# Refining a minibinder against a DUF3127 domain-containing protein

A tyrosine near the end of a strand stands out on this target, a DUF3127 domain-containing protein from the Bacteroidota/Chlorobiota group. Two helices of our three-helix, 69-residue starting binder meet on its ring, and the site extends across neighboring strands and loops.

Target sequence: MDELKVKGEVAQILEEQSGTGKNGEWRKQDFILETPGKYPKKICITQWGDKIDQFNVQEGEEVTVYVDLQSREYKGNWYTDVKAWKVERGDGDSQDNPDENVIDMSDMDHDVPF

Starting binder: MSIEELADKLRAIYENLSPRQQRKYFHIFNMSMRIMVAAVNGDEDAPGITVAEAARMVRDFERRIRADQ

A model of the two together, with the target as the first chain:
């Protein structure tokens, strides 16, 4: 069985919704992933419940997101969820922050925040 | 009201917004619709929302719209 996954950079974290349902508290939060390449695409990906905290995605972070896709029809409209179930960070090759590029040369004061 | 009727109400509220408000609130509207539609379809792998929660979601959306007036 093939896994669906997409690699990209977290471009935006959207407002979380939450409430109390029949199975206790629920939380839902989307984030926007931008794919690499010549023609970048933006994908709105959903996180549910404790996965929001477990995945802990941050803007600017490069990740590979494993997703389940599901659409539901309601009165002529199709509503699609792209649901994250696993997130992997790149191979320690998360974006070069200026801090992580603080070599060098004659620059003793390396910080430069972003 | 049923969750179906509340979803219809939310959609009607959204469709009557100005173009600026539609752009501003589309994400909240779309996320709320996805939650309610999952409940209407009886999906077991979606959060089980109640009629009371659906009603709260609609009222919260209305409050955001009124506050943006």
């Amino acid at each position: 069985m093939d896994e669906l996954k997409v690699k990209g950079e977290v471009a935006q974290i959207l407002e979380e919704q939450s409430g109390t349902g029949k199975n206790g508290e629920w939380r839902k939060q989307d984030f926007i992933l931008e794919t690499p390449g010549k023609y970048p695409k933006k994908i709105c990906i959903t996180q549910w419940g404790d996965k929001i905290d477990q995945f802990n995605v941050q803007e600017g972070e490069e990740v590979t997101v494993y997703v389940d896709l599901q659409s539901r029809e309601y009165k002529g409209n199709w509503y699609t969820d792209v649901k994250a179930w696993k997130v992997e960070r790149g191979d320690g090759d998360s974006q070069d922050n200026p801090d992580e590029n603080v070599i060098d040369m004659s620059d003793m004061d390396h910080d430069v925040p972003f | 009201m049923s969750i179906e009727e509340l979803a219809d109400k939310l959609r009607a509220i959204y469709e009557n917004l100005s173009p600026r408000q539609q752009r501003k609130y589309f994400h909240i509207f779309n996320m709320s619709m996805r939650i309610m539609v999952a409940a209407v379809n009886g999906d077991e792998d979606a959060p089980g929302i109640t009629v009371a929660e659906a009603a709260r979601m609609v009222r919260d959306f209305e409050r955001r719209i009124r506050a943006d007036q």

All structures and outcomes here come from computational prediction, and none is measured. Each mutant is made from the best design so far and compared with it. Mutations are always in the binder, and the partners they contact belong to the target.

## 1. E4→D, A38→G and G48→D

In helix 1, E4 contacts the target's Y74 and K75. A38 in helix 2 rests on R72, and the loop residue G48 makes a backbone hydrogen bond with K22.

Predicted binding under these mutations is preserved, and we keep the starting design. D48 gains a salt bridge to K22, while D4 loses the one to K75 and G38 only grazes R72. Gains and losses may cancel.

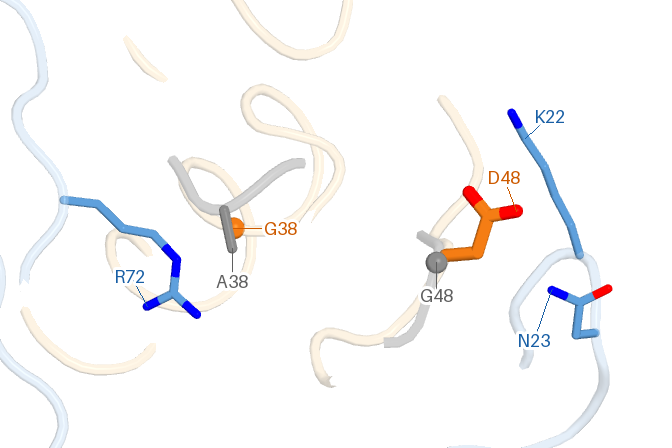
G48→D and A38→G near the target's K22, N23 and R72, with old side chains gray, new ones orange and target residues blue. Dashes in these pictures mark polar contacts in a single prediction; the text goes by what most predictions agree on, which may be fewer bonds.

## 2. H27→N, D45→E and R56→S

H27 in helix 2 lies against the target's L14 and D30. The loop's D45 pairs with K83, and R56 in helix 3 hydrogen-bonds to the backbone of S18.

Given these mutations, the model would expect diminished binding. It cannot place the mutant reliably, so the cause stays unresolved.

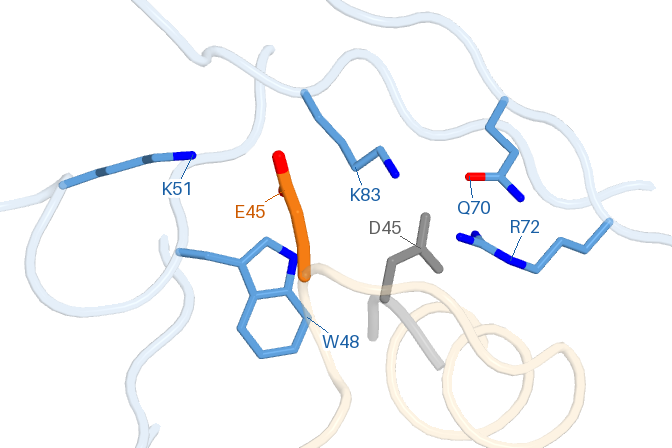
D45→E with the target's W48, K51, Q70, R72 and K83.

## 3. R64→A

R64, in helix 3, forms a salt bridge with the target's E15.

R64→A is predicted to preserve affinity, and the starting design stays. The bridge disappears, as does a hydrogen bond from the binder's S32 to Q17. The bridge probably contributes little, as is common where water competes for charges.

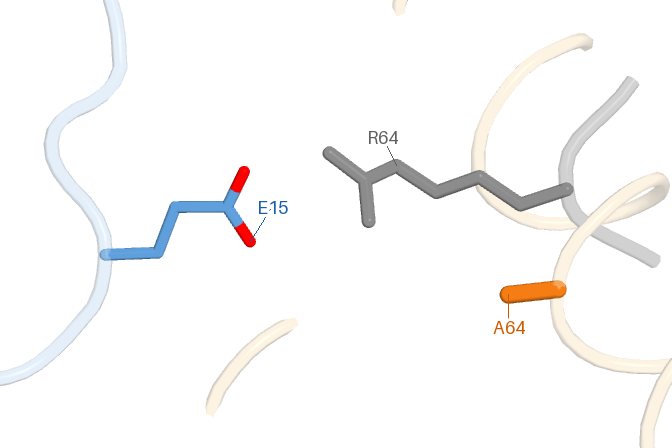
R64→A beside the target's E15.

## 4. N30→T, V37→D and I49→W

V37 in helix 2 sits among the target's R72, Y74 and Y79. The binder's N30 only brushes Y79, and the loop's I49 only brushes W26.

For this mutant, the modelled association is strongly disfavored, with no dependable pose. Burying aspartate against aromatic rings could be costly, though the other mutations may share the blame.

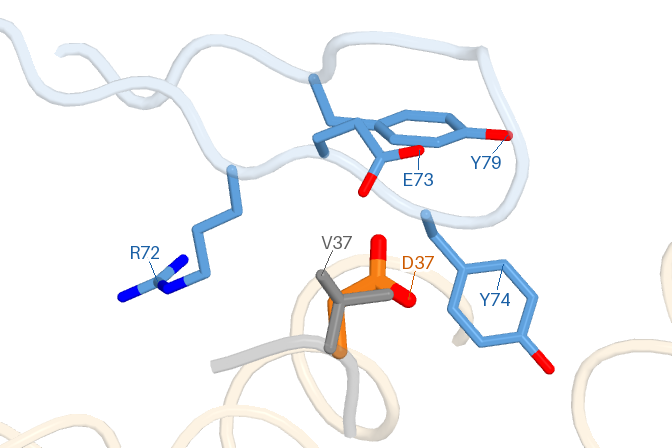
V37→D among the target's R72, E73, Y74 and Y79.

## 5. M31→Q, A46→D and R64→E

M31 in helix 2 covers the target's Q17, K28, Q29 and D30. The loop's A46 grazes R72, and R64 pairs with E15.

There is reason to expect weaker binding. Glutamate at 64 might repel E15, but the placement is too uncertain to single out any mutation.

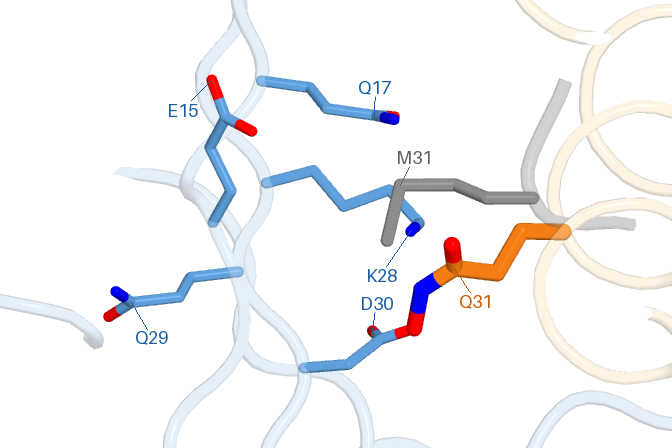
M31→Q near the target's E15, Q17, K28, Q29 and D30.

## 6. R11→M, I35→L and N41→Q

R11 in helix 1 skims the target's Y74, K75 and N77. In helix 2, I35 packs against W26 and K28, while N41 hardly reaches R72 and E73.

Predicted binding is improved, and all three mutations carry forward. M11 settles on Y74, L35 touches W26 and W48, and the longer Q41 hydrogen-bonds to the backbone of E73. The binder's E53 also gains a hydrogen bond to W26. Fuller coverage of the aromatic rings plausibly helps.

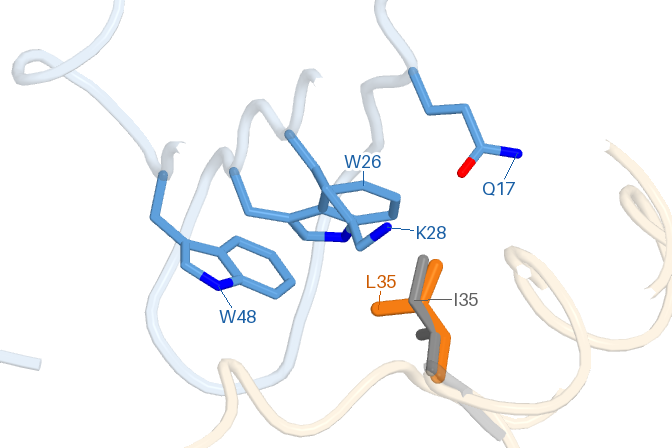
I35→L with the target's Q17, W26, K28 and W48.

## 7. V40→I, P47→K and I49→Q

V40 in helix 2 now barely meets the target's Y74. In the loop, P47 lies against W26 and W48, and I49 against W26.

Given these mutations, the model would expect diminished binding. I40 reaches Y74, but K47 and Q49 largely leave the tryptophans, and the binder's G48 loses its bond to K22. Flexible polar side chains seem a poor match for these broad rings.

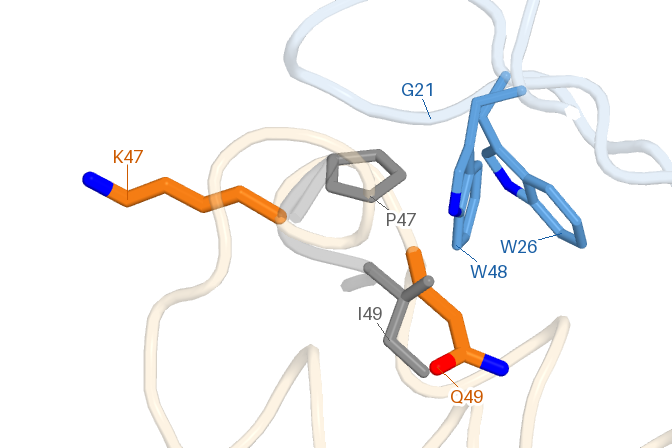
P47→K and I49→Q near the target's G21, W26 and W48.

## 8. K9→E, F26→S and H27→L

Neither K9 in helix 1 nor F26 in helix 2 makes lasting contact with the target. H27 touches its L14 and D30.

This combination is predicted to enhance affinity and becomes the best design so far. L27 packs against L14 and C44, nonpolar partners that should suit leucine. E9 and S26 remain off the interface, although indirect effects from them are possible.

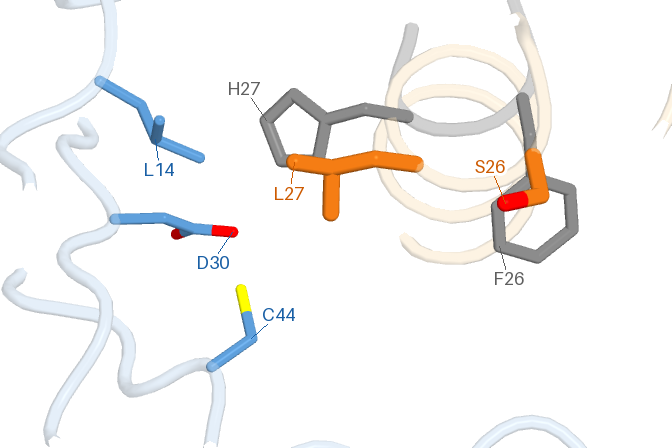
H27→L and F26→S with the target's L14, D30 and C44.

## 9. S32→N

S32 in helix 2 no longer holds its original hydrogen bond to the target's Q17.

For the binder carrying S32→N, the computed association is favored, so we keep the mutation. N32 restores the bond, probably because its amide reaches farther than serine's hydroxyl. The binder's L35 also gains contact with W26.

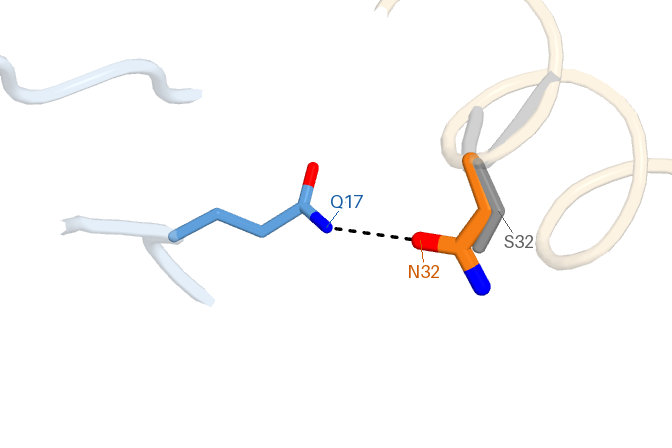
S32→N beside the target's Q17.

## 10. M11→F, L35→N and G48→A

M11 rests on the target's Y74, L35 contacts W26, K28 and W48, and G48 bonds to the backbone of K22.

There is reason to expect much weaker binding. F11 leaves Y74, and N35 trades its packing for hydrogen bonds to Q17 and K28, while A48 keeps the backbone bond. The new polar contacts apparently cannot repay the lost ring contacts.

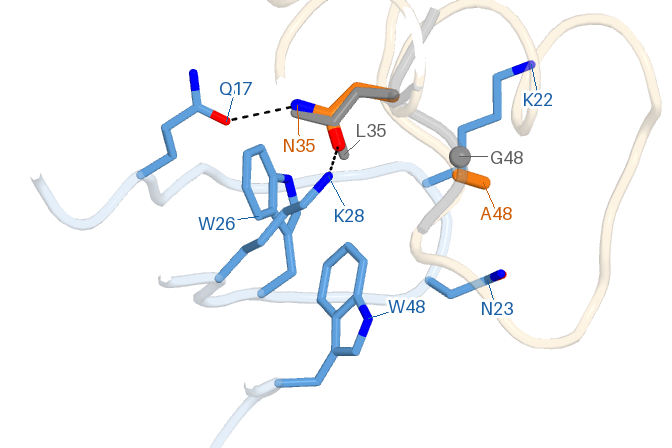
L35→N and G48→A with the target's Q17, K22, N23, W26, K28 and W48.

## 11. M11→G, L27→I and F29→L

M11 covers the target's Y74 and L27 meets L14 and C44. F29, in helix 2, lightly touches Y79.

Predicted binding under these mutations is impaired. G11 and L29 have no stable partners, and I27 only grazes the target's L14 and I32. Lost packing is the likely cause, and glycine may also loosen helix 1.

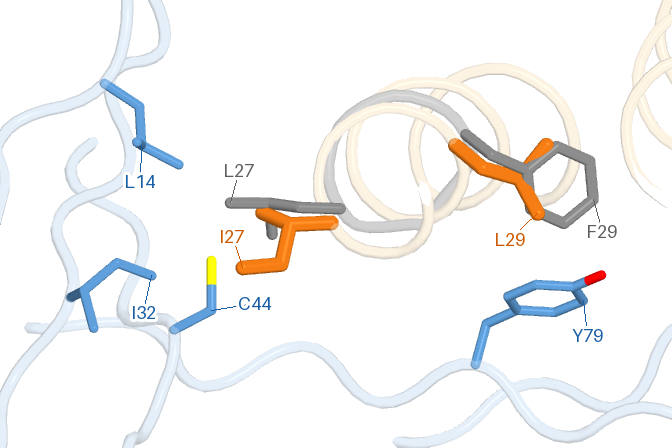
L27→I and F29→L near the target's L14, I32, C44 and Y79.

## 12. A7→F, D8→I and M31→L

In helix 1, A7 sits against the target's Y74, while D8 hydrogen-bonds to it and pairs with K75. M31 now touches L14 and D30.

Given these mutations, the model would expect greatly diminished binding, and it finds no trustworthy pose. Phenylalanine may crowd Y74, and isoleucine cannot make aspartate's polar bonds, but both explanations are tentative.

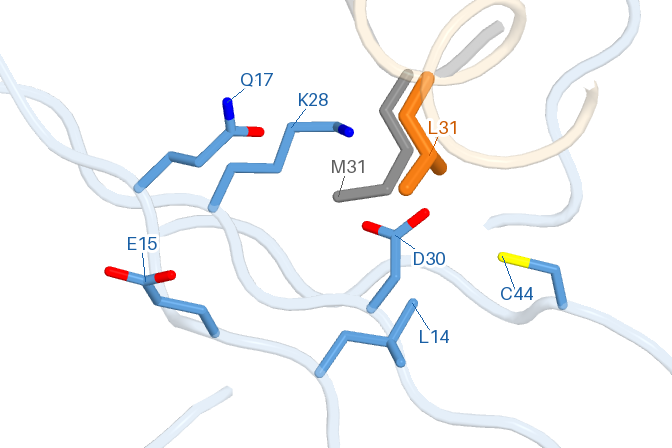
M31→L with the target's L14, E15, Q17, K28, D30 and C44.

## 13. D43→E

The loop's D43 hydrogen-bonds to the target's Q70 and forms a salt bridge with R72.

D43→E is predicted to reduce affinity. E43 still touches R72 but makes neither bond. Since the charge is unchanged, the extra methylene probably misplaces the carboxylate.

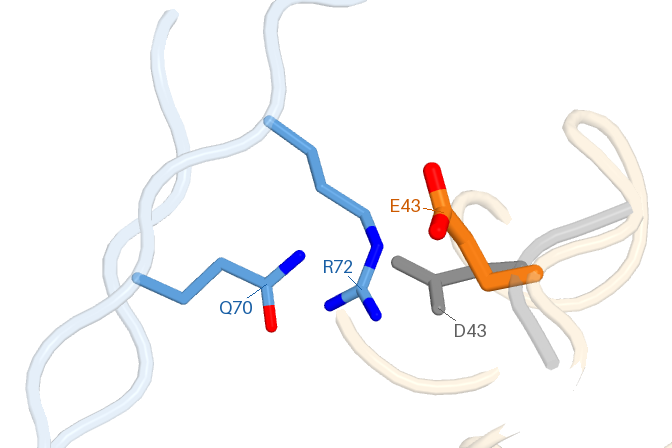
D43→E beside the target's Q70 and R72.

## 14. N32→H, R34→A and E53→R

N32 bonds to the target's Q17. R34 in helix 2 pairs with D30 and D81 and hydrogen-bonds to T46, but lies near the like-charged K28. E53 in helix 3 contacts G19 and T20.

For this mutant, the modelled association is strongly disfavored. H32 loses the Q17 bond, A34 scarcely reaches the target, and R53 shifts to S18 and W26. Emptying the space at 34 may compound the polar losses.

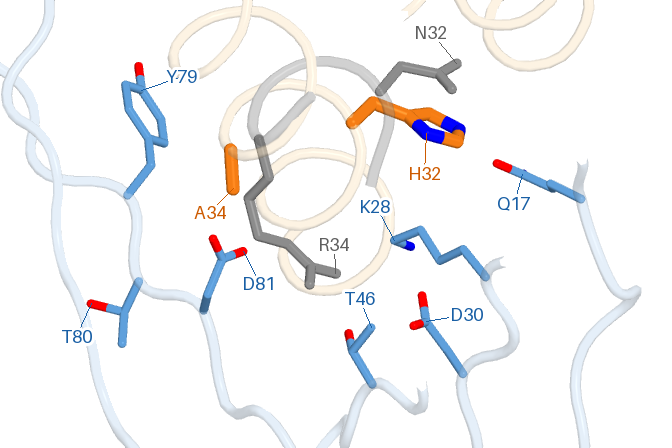
R34→A and N32→H with the target's Q17, K28, D30, T46, Y79, T80 and D81.

## 15. M31→Q, R34→F and G42→E

M31 lies on the target's L14 and D30, and R34 bridges D30 and D81 near K28. The loop's G42 has no regular partner.

There is reason to expect much stronger binding, and all three mutations carry forward. F34 packs against Q70, S71, R72, Y79 and D81. Q31 touches C44 and hydrogen-bonds to T46 and D81, while E42 stays free. The binder's F29 and N30 also settle on Y79.

Glutamine seems to inherit arginine's polar role while phenylalanine fills the adjoining surface without a charge near K28. M31→Q also appeared in the disfavored mutant 5, so its value may depend on its companions.

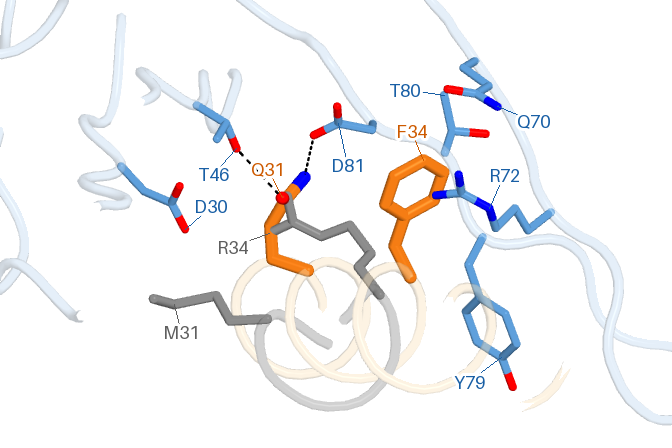
R34→F and M31→Q with the target's D30, T46, Q70, R72, Y79, T80 and D81.

## 16. A38→M

A38 presents its methyl group to the target's R72.

Predicted binding under A38→M is impaired. M38 still touches R72, but the binder's D43 and P47 lose backbone hydrogen bonds to N23 and K22, respectively. The bulkier side chain may displace the binder's loop.

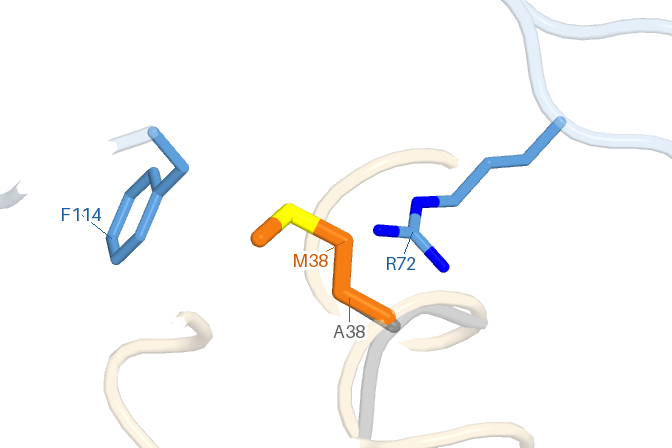
A38→M near the target's R72 and F114.

## 17. M33→V, D43→Q and P47→L

M33 in helix 2 spans the target's Y74 and Y79. D43 engages N23 and R72, while P47 bonds to the K22 and N23 backbone and nestles against W26, W48 and F114.

Given these mutations, the model would expect greatly diminished binding. V33 loses Y74, Q43 disengages, and L47 touches only N23. Leucine is nonpolar too, which suggests that proline's shape matters, although the other losses confound the comparison.

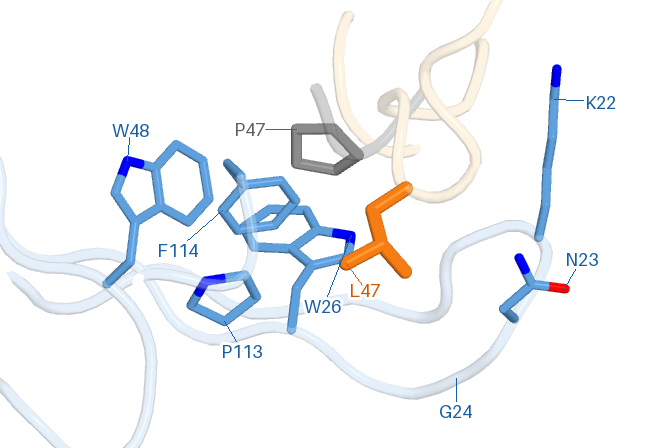
P47→L with the target's K22, N23, G24, W26, W48, P113 and F114.

## 18. E4→L, F29→L and E53→L

E4 packs and hydrogen-bonds against the target's Y74, and F29 rests on Y79. E53 touches G19 and hydrogen-bonds to W26 and the T20 backbone.

These mutations are predicted to reduce affinity sharply. L4 and L53 keep some packing but lose the hydrogen bonds, and L29 leaves Y79. The binder's A7 and M11 also slip off Y74, suggesting that polar anchors help position the nonpolar contacts.

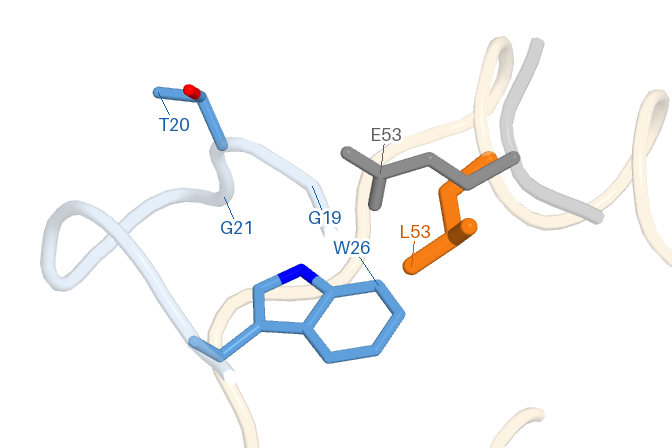
E53→L with the target's G19, T20, G21 and W26.

## 19. F29→Y, F34→R and A38→E

F29 contacts the target's Y79, F34 spreads across Q70, S71, R72, Y79 and D81, and A38 touches R72.

For this mutant, the computed association is disfavored. Y29 hydrogen-bonds to Y79, R34 pairs with D30 and D81, and E38 pairs with R72. However, R34 lies near K28 and E38 near D81, and the binder's Q31 loses its bond to T46. Repulsion and lost packing probably outweigh the new salt bridges.

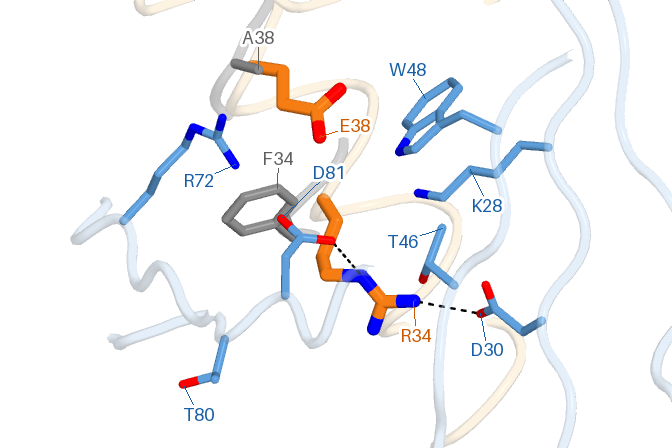
F34→R and A38→E with the target's K28, D30, T46, W48, R72, T80 and D81.

## What this target wants from a binder

Mutant 15 is the best design overall, with a confidently modelled interface and far stronger predicted binding than the start. It carries K9→E, R11→M, F26→S, H27→L, M31→Q, S32→N, R34→F, I35→L, N41→Q and G42→E.

Final binder: MSIEELADELMAIYENLSPRQQRKYSLIFNQNMFLMVAAVQEDEDAPGITVAEAARMVRDFERRIRADQ

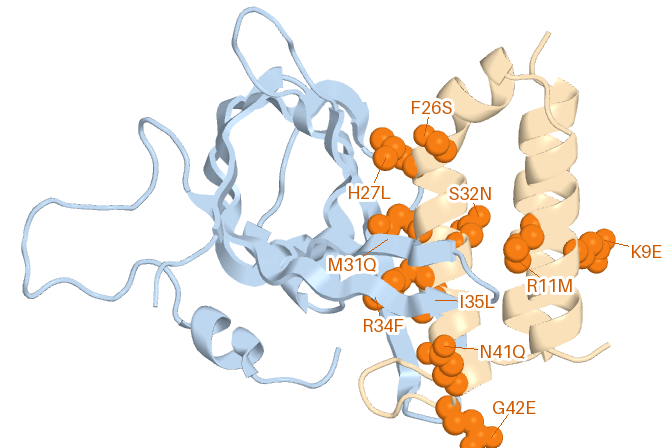
The final complex, with the target pale blue, the binder pale orange and side chains that differ from the start as orange spheres.

The predictions favor close packing around the target's aromatic residues, though most mutations are tested only in groups. The binder's small A7 and flexible M11 and M33 join V37 around Y74, while aromatic F29 and F34 cover Y79. Leucines suit position 27, by the target's C44, and position 35, by its W48. The binder's P47 fits against W26, W48 and F114.

Polar side chains are favored where their reach matches a partner. These include E4 and D8 at the target's Y74, Q31 at T46 and D81, Q41 at the E73 backbone, D43 at R72, and E53 at T20 and W26. Asparagine is preferred to serine at binder position 32, although its bond to Q17 is not evident in the final model.

The predictions argue against adding bulk at binder position 38 or lengthening D43. More tentatively, they disfavor replacing P47, putting polar residues at 35 or 37, and trading the hydrogen bonds of E4 and E53 for plain packing. Extra salt bridges alone appear a poor guide on this surface, where positive and negative charges lie close together.